The starting design is a nanobody modelled against a PqqD family chaperone of lasso peptide biosynthesis from Actinomyces.

Target sequence: MANKKAAPLRVQTDYGEVALAPKSGKYWHLNSTAAQILDELQSGGDARSATDALVATYGISAEQASRDVASTIASLHREGLV

Starting nanobody: QVQLVESGGGLVQAGGSLRLSCTASGRTSSIIFTAWFRQAPGKEREFLATVTWSGTSTYYMDSVKGRFTISRDKGKNTVYLQMDSLKPEDTAVYYCTALRVGRDLTEYWGQGTQVTVSS

Here is the predicted structure of the unmutated complex.
């Protein structure tokens, strides 16, 4: 289910990706897993498609990917990034 | 280490315009975002707008969207806030910020410049 809020601004750096949460103006590091999940959600995906993407990228079990996705979406929501 | 110096504040009548400037010096190559905040007397500090240091992406809060424009001059290490259609409720101290990336994220703040909008 797509996020209807303004999308965060995202910048790649030598130290990883940094996102700005639009409503608060706060900055957050994104690790590669979080960045991939956020990419998927912003392309119109959901938790299921993000799970499939992590399985494809990292070769982990669907169960582990699903837990990682759920945890990450919760964090992104708390940070104002979704 | 980054230093930010704001300028361009002052007194202006409602409906008028003012352009704030913020010049960054020091280790500016690792800055990735710049932003403007303001704080009116007795109020919490308010995020207004941001632009990536590359100048390519911007975001504005609804309270200023359509009236304020943030932009960058890469040649001068300067960020601007063009403020149009000013209202008395825009009266505040305006702060420039910059986010520098390294091992940690470091947020730098200027000292602020006063903007006063009279009715």
């Amino acid at each position: 289910m797509a996020n209807k809020k303004a999308a965060p601004l995202r910048v790649q750096t030598d130290y990883g990706e940094v996102a700005l949460a639009p409503k608060s103006g706060k900055y957050w590091h994104l690790n590669s897993t979080a960045a991939q999940i956020l990419d998927e959600l912003q392309s119109g995906g959901d938790a299921r498609s993000a799970t499939d993407a992590l399985v494809a990228t990292y070769g982990i079990s669907a169960e582990q990917a699903s837990r990682d996705v759920a945890s990450t979406i919760a964090s992104l929501h708390r940070e104002g990034l979704v | 280490q980054v230093q930010l110096v704001e300028s361009g504040g002052g007194l202006v009548q409602a409906g008028g315009s003012l352009r704030l400037s913020c010049t960054a010096s020091g280790r500016t190559s690792s800055i990735i975002f710049t932003a403007w905040f303001r704080q009116a007397p007795g109020k919490e500090r308010e995020f207004l707008a941001t632009v990536t240091w590359s100048g390519t992406s911007t975001y504005y809060m609804d309270s200023v969207k359509g009236r304020f424009t943030i932009s960058r001059d890469k040649g001068k290490n300067t960020v601007y806030l063009q403020m149009d259609s000013l209202k008395p409720e825009d009266t505040a101290v305006y702060y420039c910020t910059a986010l520098r990336v390294g091992r940690d994220l470091t947020e730098y703040w200027g000292q602020g410049t006063q903007v006063t909008v009279s009715s």

The nanobody sits on the target's strands and neighboring loops. Its Ile32 and Phe33 cover a hydrophobic patch around target Val11, CDR2 lies over target Leu9 and Leu20, and CDR3 reaches target Tyr15, Tyr27 and His29. Numbering is sequential along each chain, without an antibody scheme, and mutations always belong to the binder. All structures and binding effects here are model predictions, not experimental findings.

## Design 1: position 59

In CDR2, p.Tyr59His replaces a ring lying against target Leu9 and Pro22. The predicted binding verdict is favorable, and this becomes the baseline. Histidine keeps both contacts and hydrogen-bonds to the backbone of target Pro22, probably because the shorter ring puts a donor in the right place.

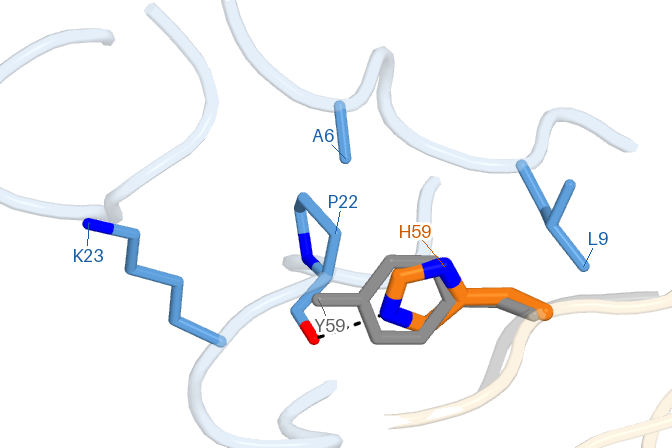
Close-up of p.Tyr59His near target Leu9 and Pro22, with the old side chain gray, the new one orange and target residues blue. Here and below, any dashes link polar atoms that lie close in one sampled model; a bond that most other predictions lack is treated as absent in the text.

## Design 2: CDR2 and CDR3

Before p.Thr52Val + p.Val101Gln + p.Arg103Lys, Thr52 touches target Val11, Val101 meets target Thr13 and Tyr15, and Arg103 grazes that tyrosine. The trio seems favorable to predicted binding and is carried forward.

Val52 keeps its contact, and Lys103 settles against target Tyr15. Gln101 hydrogen-bonds to the backbone of target Asp14, while the backbones of binder Gly102 and Lys103 bond to target His29. A better anchored CDR3 plausibly outweighs binder Ser57 loosening from target Leu9, though no single mutation can take the credit.

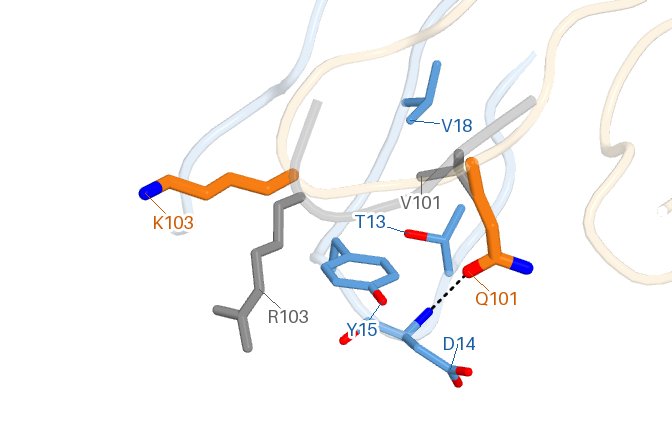
Close-up of p.Val101Gln + p.Arg103Lys with target Thr13, Asp14, Tyr15 and Val18.

## Design 3: position 30

With p.Ser30Gly, CDR1 loses a side chain that has no lasting target contact. The modelled complex shows strongly impaired binding. Glycine makes no steady contact either, yet CDR3's hydrogen bonds to target Asp14 and His29 disappear. The effect appears indirect, perhaps through loop conformation in this particular sequence.

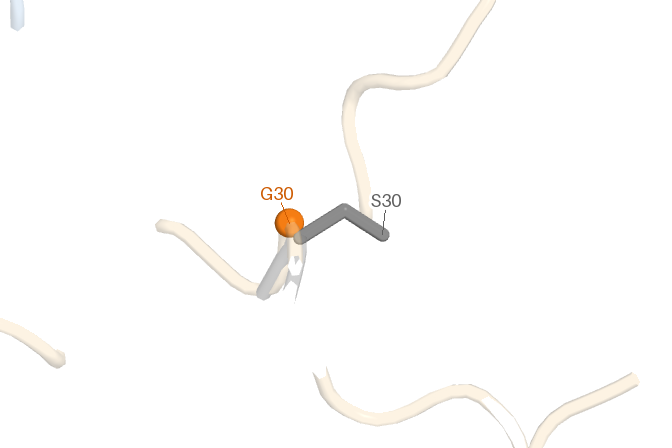
Close-up of p.Ser30Gly, with no target residue near enough to draw.

## Design 4: positions 52, 99 and 105

The mutations p.Val52Thr + p.Leu99Gln + p.Leu105Phe alter Val52, on target Val11, and two CDR3 leucines on target Tyr27. Leu105 also reaches target Val18 and His29. The predicted verdict is strongly unfavorable, with no reliable binding pose. The starting design accommodates Thr52, so I suspect the added polarity at 99 or bulk at 105.

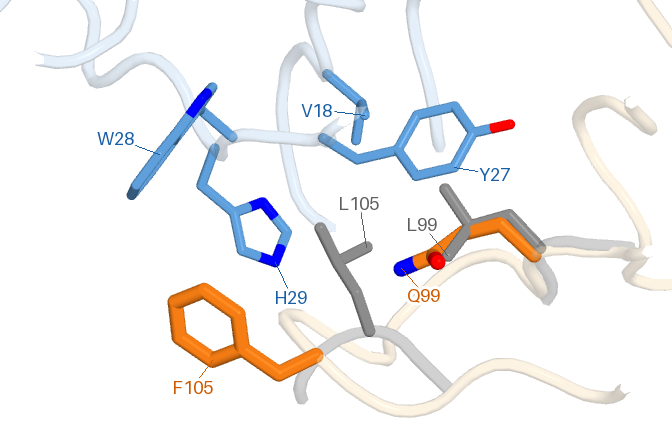
Close-up of p.Leu99Gln + p.Leu105Phe laid onto the baseline pose, with target Val18, Tyr27, Trp28 and His29.

## Design 5: position 35

In CDR1, p.Ala35Phe enlarges a residue that only brushes target Tyr27. It seems unfavorable to predicted binding. The ring reaches target Leu20 and Tyr27, and binder Glu107 gains a hydrogen bond to that tyrosine. However, binder Phe33 loses target Tyr27 and binder His59 loses target Leu9, suggesting that the bulk displaces existing packing.

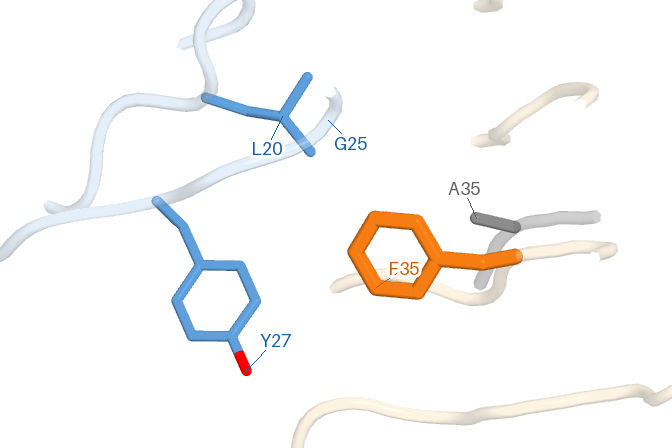
Close-up of p.Ala35Phe with target Leu20, Gly25 and Tyr27.

## Design 6: positions 52, 99 and 105 again

Here p.Val52Ile + p.Leu99Val + p.Leu105Tyr changes the valine on target Val11 and both leucines around target Tyr27. Predicted binding is heavily impaired, and the binder cannot be placed with confidence. All three replacements retain hydrophobic surface, so shape may matter as much as greasiness.

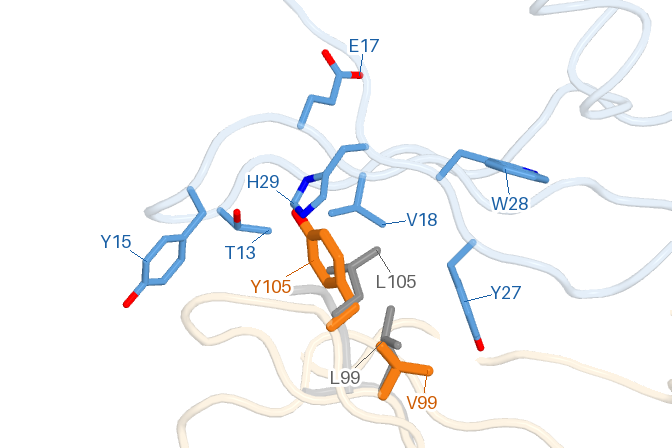
Close-up of p.Leu99Val + p.Leu105Tyr laid onto the baseline pose, with target residues including Val18, Tyr27 and His29.

## Design 7: positions 35, 59 and 103

For p.Ala35Leu + p.His59Met + p.Lys103Met, the old residues are the alanine near target Tyr27 and the hydrogen-bonding partners of target Pro22 and His29, respectively. The computed verdict is very unfavorable.

Met59 touches target Leu9, Leu20 and Pro22, and Met103 stays on target Tyr15, but both hydrogen bonds vanish. Leu35 merely skims target Leu20 and Gly25, while binder Phe33 again loses target Tyr27. Extra nonpolar contact apparently cannot cover these losses.

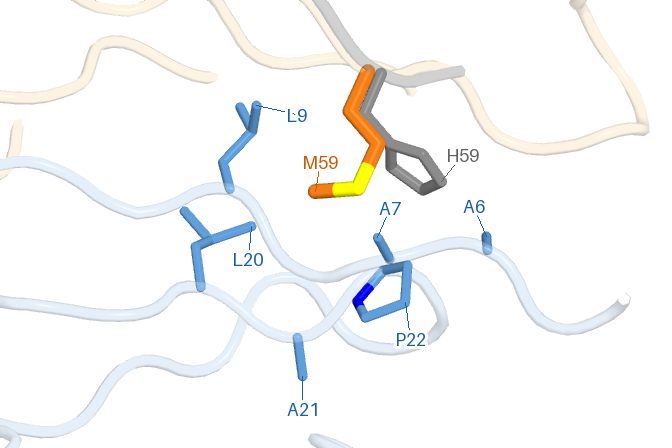
Close-up of p.His59Met with target residues including Leu9, Leu20 and Pro22.

## Design 8: positions 57, 99 and 105

The set p.Ser57Gln + p.Leu99Phe + p.Leu105Ser replaces a serine grazing target Leu9 and the leucines on target Tyr27. It seems highly unfavorable to predicted binding, leaving no dependable pose. Serine may give up too much nonpolar surface at 105, and phenylalanine may crowd 99, but the effects cannot be separated.

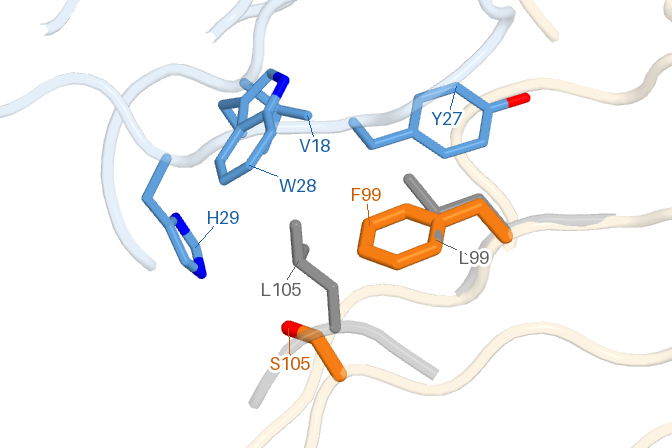
Close-up of p.Leu99Phe + p.Leu105Ser laid onto the baseline pose, with target Val18, Tyr27, Trp28 and His29.

## Design 9: positions 33, 99 and 105

In p.Phe33Tyr + p.Leu99Tyr + p.Leu105Pro, the same leucines change along with Phe33, which spans target Leu9, Val11, Leu20 and Tyr27. The complex shows greatly impaired predicted binding and an uncertain placement. Burying a hydroxyl at 33 could be costly, as could constraining CDR3 with proline at 105.

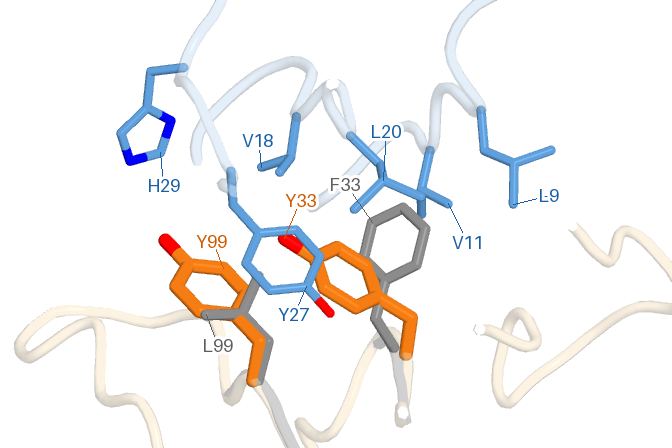
Close-up of p.Phe33Tyr + p.Leu99Tyr laid onto the baseline pose, with target residues including Val11, Leu20 and Tyr27.

## Design 10: positions 52, 101 and 102

The mutations p.Val52Thr + p.Gln101Tyr + p.Gly102Ala affect the contact with target Val11 and the hydrogen bonds to target Asp14 and His29. The predicted verdict is strongly unfavorable, without a trustworthy pose. Tyrosine is unlikely to reproduce glutamine's bond, and alanine may disfavor a turn that glycine permits.

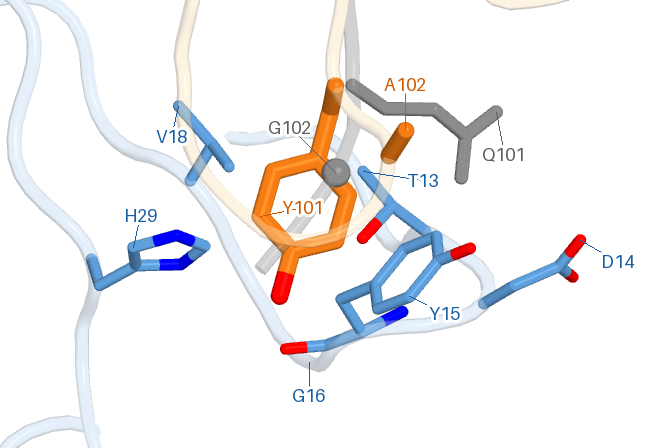
Close-up of p.Gln101Tyr + p.Gly102Ala laid onto the baseline pose, with target residues including Thr13, Asp14 and His29.

## Design 11: position 107

In CDR3, p.Glu107Leu replaces a glutamate that only lightly touches target Tyr27 in the baseline. It seems very unfavorable to predicted binding, and no convincing pose emerges. That faint contact does not explain so large an effect.

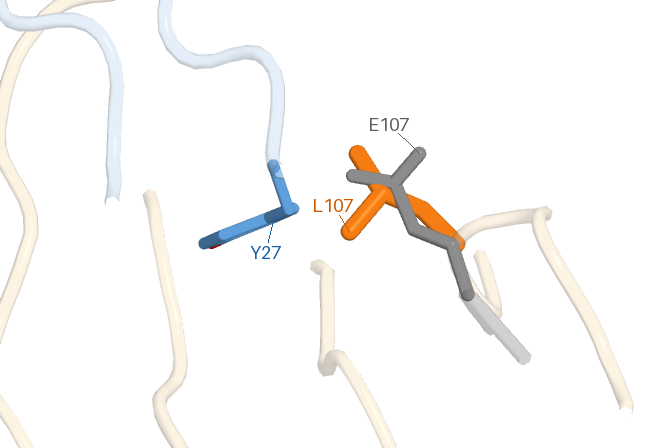
Close-up of p.Glu107Leu laid onto the baseline pose, beside target Tyr27.

## Design 12: positions 30, 34 and 107

The combination p.Ser30Gly + p.Thr34Met + p.Glu107Pro changes two CDR1 residues without steady target contacts and the same glutamate near target Tyr27. The modelled complex shows improved binding and becomes the baseline.

Pro107 rests against target Tyr27, while Gly30 and Met34 still make no lasting contact. Binder Phe47, Val52 and Gln101 gain contacts with target Leu20, Leu9 and Asp14, respectively. Proline may stiffen CDR3, or methionine may reseat CDR1, but neither is tested alone. Since Gly30 by itself is predicted to hurt badly, context evidently matters.

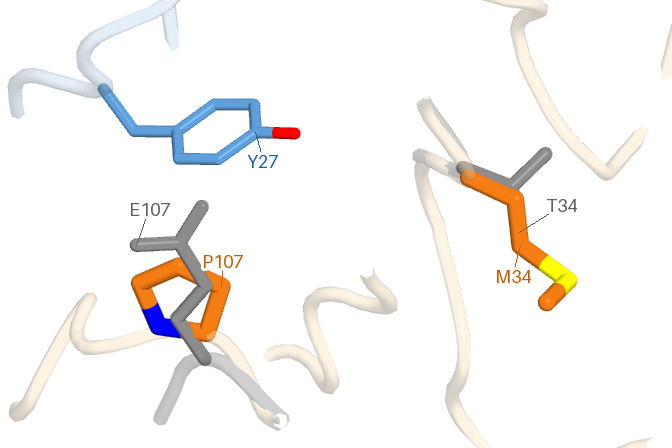
Close-up of p.Thr34Met + p.Glu107Pro with target Tyr27.

## Design 13: position 52

With p.Val52Pro, CDR2 loses the valine now touching target Leu9 and Val11. The predicted verdict is unfavorable. Proline only skims both residues, probably because its ring folds back onto the backbone and leaves the space underfilled.

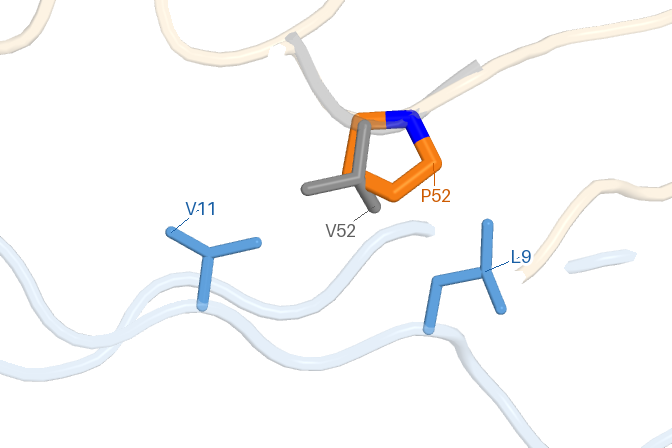
Close-up of p.Val52Pro with target Leu9 and Val11.

## Design 14: position 50

In CDR2, p.Thr50Met lengthens a residue sitting against target Leu20. It seems strongly unfavorable to predicted binding, and the pose becomes unreliable. Binder Phe33 and Phe47 already share that leucine, so there may be no room for a longer chain.

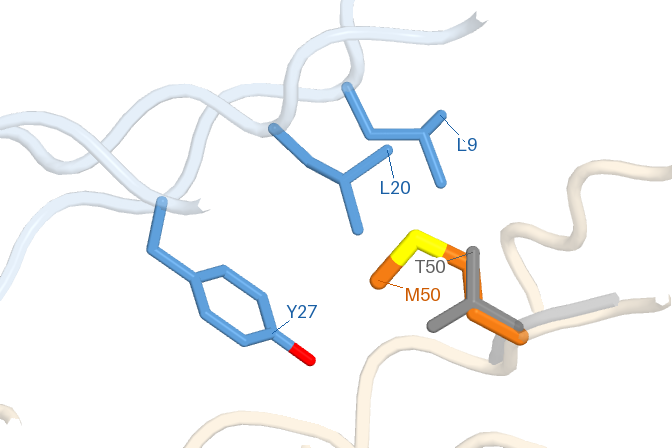
Close-up of p.Thr50Met laid onto the baseline pose, with target Leu9, Leu20 and Tyr27.

## Design 15: positions 33, 102 and 105

The set p.Phe33Leu + p.Gly102Asn + p.Leu105Phe replaces the ring on the hydrophobic patch, the glycine bonded to target His29, and the leucine now spanning target Val18, Tyr27, Trp28 and His29. Predicted binding is severely impaired.

The pose shifts: Leu33 keeps only target Tyr27, Phe105 keeps only target His29, and Asn102 has no steady partner. Binder Ile32 trades target Val11 and Val18 for Tyr15. With several anchors changed, the nanobody apparently slides into a poorer fit.

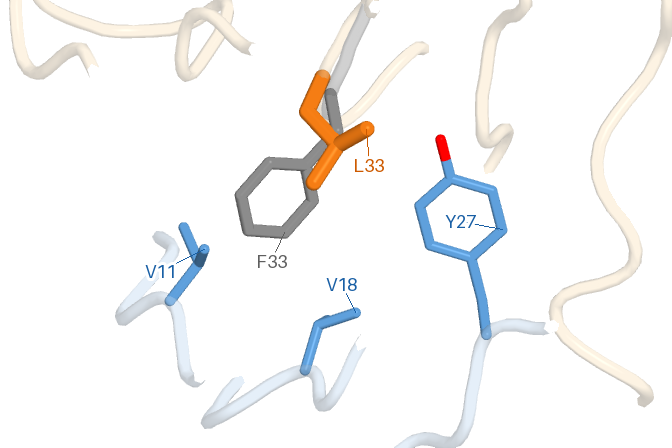
Close-up of p.Phe33Leu with target Val11, Val18 and Tyr27, the old binder laid onto the new pose.

## Design 16: positions 58, 99 and 105

For p.Thr58Met + p.Leu99Ile + p.Leu105Val, the old residues are a threonine grazing target Leu9 and the leucines on target Tyr27. The predicted verdict is very unfavorable.

Met58 remains peripheral and Ile99 keeps its contact, but Val105 misses target Trp28 and binder Pro107 loses target Tyr27. Branching close to the backbone may distort CDR3, although these modest losses only partly explain the drop.

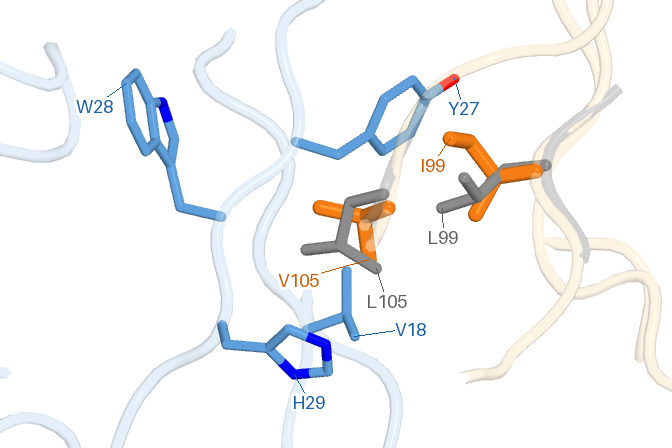
Close-up of p.Leu99Ile + p.Leu105Val with target Val18, Tyr27, Trp28 and His29.

## What this target wants

Design 12 is the overall best, with a confidently modelled interface and far better predicted binding than the start. It carries p.Ser30Gly + p.Thr34Met + p.Thr52Val + p.Tyr59His + p.Val101Gln + p.Arg103Lys + p.Glu107Pro.

Its sequence is: QVQLVESGGGLVQAGGSLRLSCTASGRTSGIIFMAWFRQAPGKEREFLATVVWSGTSTHYMDSVKGRFTISRDKGKNTVYLQMDSLKPEDTAVYYCTALRQGKDLTPYWGQGTQVTVSS

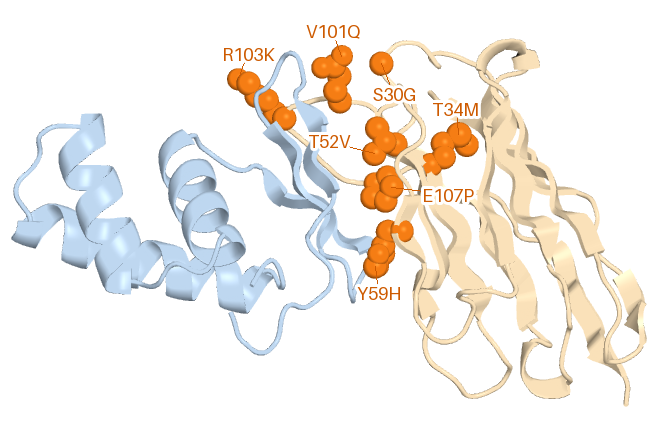
The whole final complex, with the target pale blue, the binder pale orange and side chains differing from the start as orange spheres.

The predictions favor a closely fitted hydrophobic center, with binder Ile32, Phe33, Phe47, Thr50 and Val52 covering target Leu9, Val11, Val18 and Leu20. Around target Tyr27, they favor binder Leu99 and Leu105, joined by Pro107. Every design replacing Leu105 fares far worse in the models, though always alongside other mutations.

At the edges, the predictions favor hydrogen bonds: binder His59 to the backbone of target Pro22, binder Gln101 to that of target Asp14, and the binder's Gly102 and Lys103 backbones to target His29.

They argue against added bulk at binder positions 35 and 50, proline at 52, leucine at 107, and trading hydrogen bonds for nonpolar contact. Gly30 is supported only together with Met34 and Pro107, so those three are best kept as a set.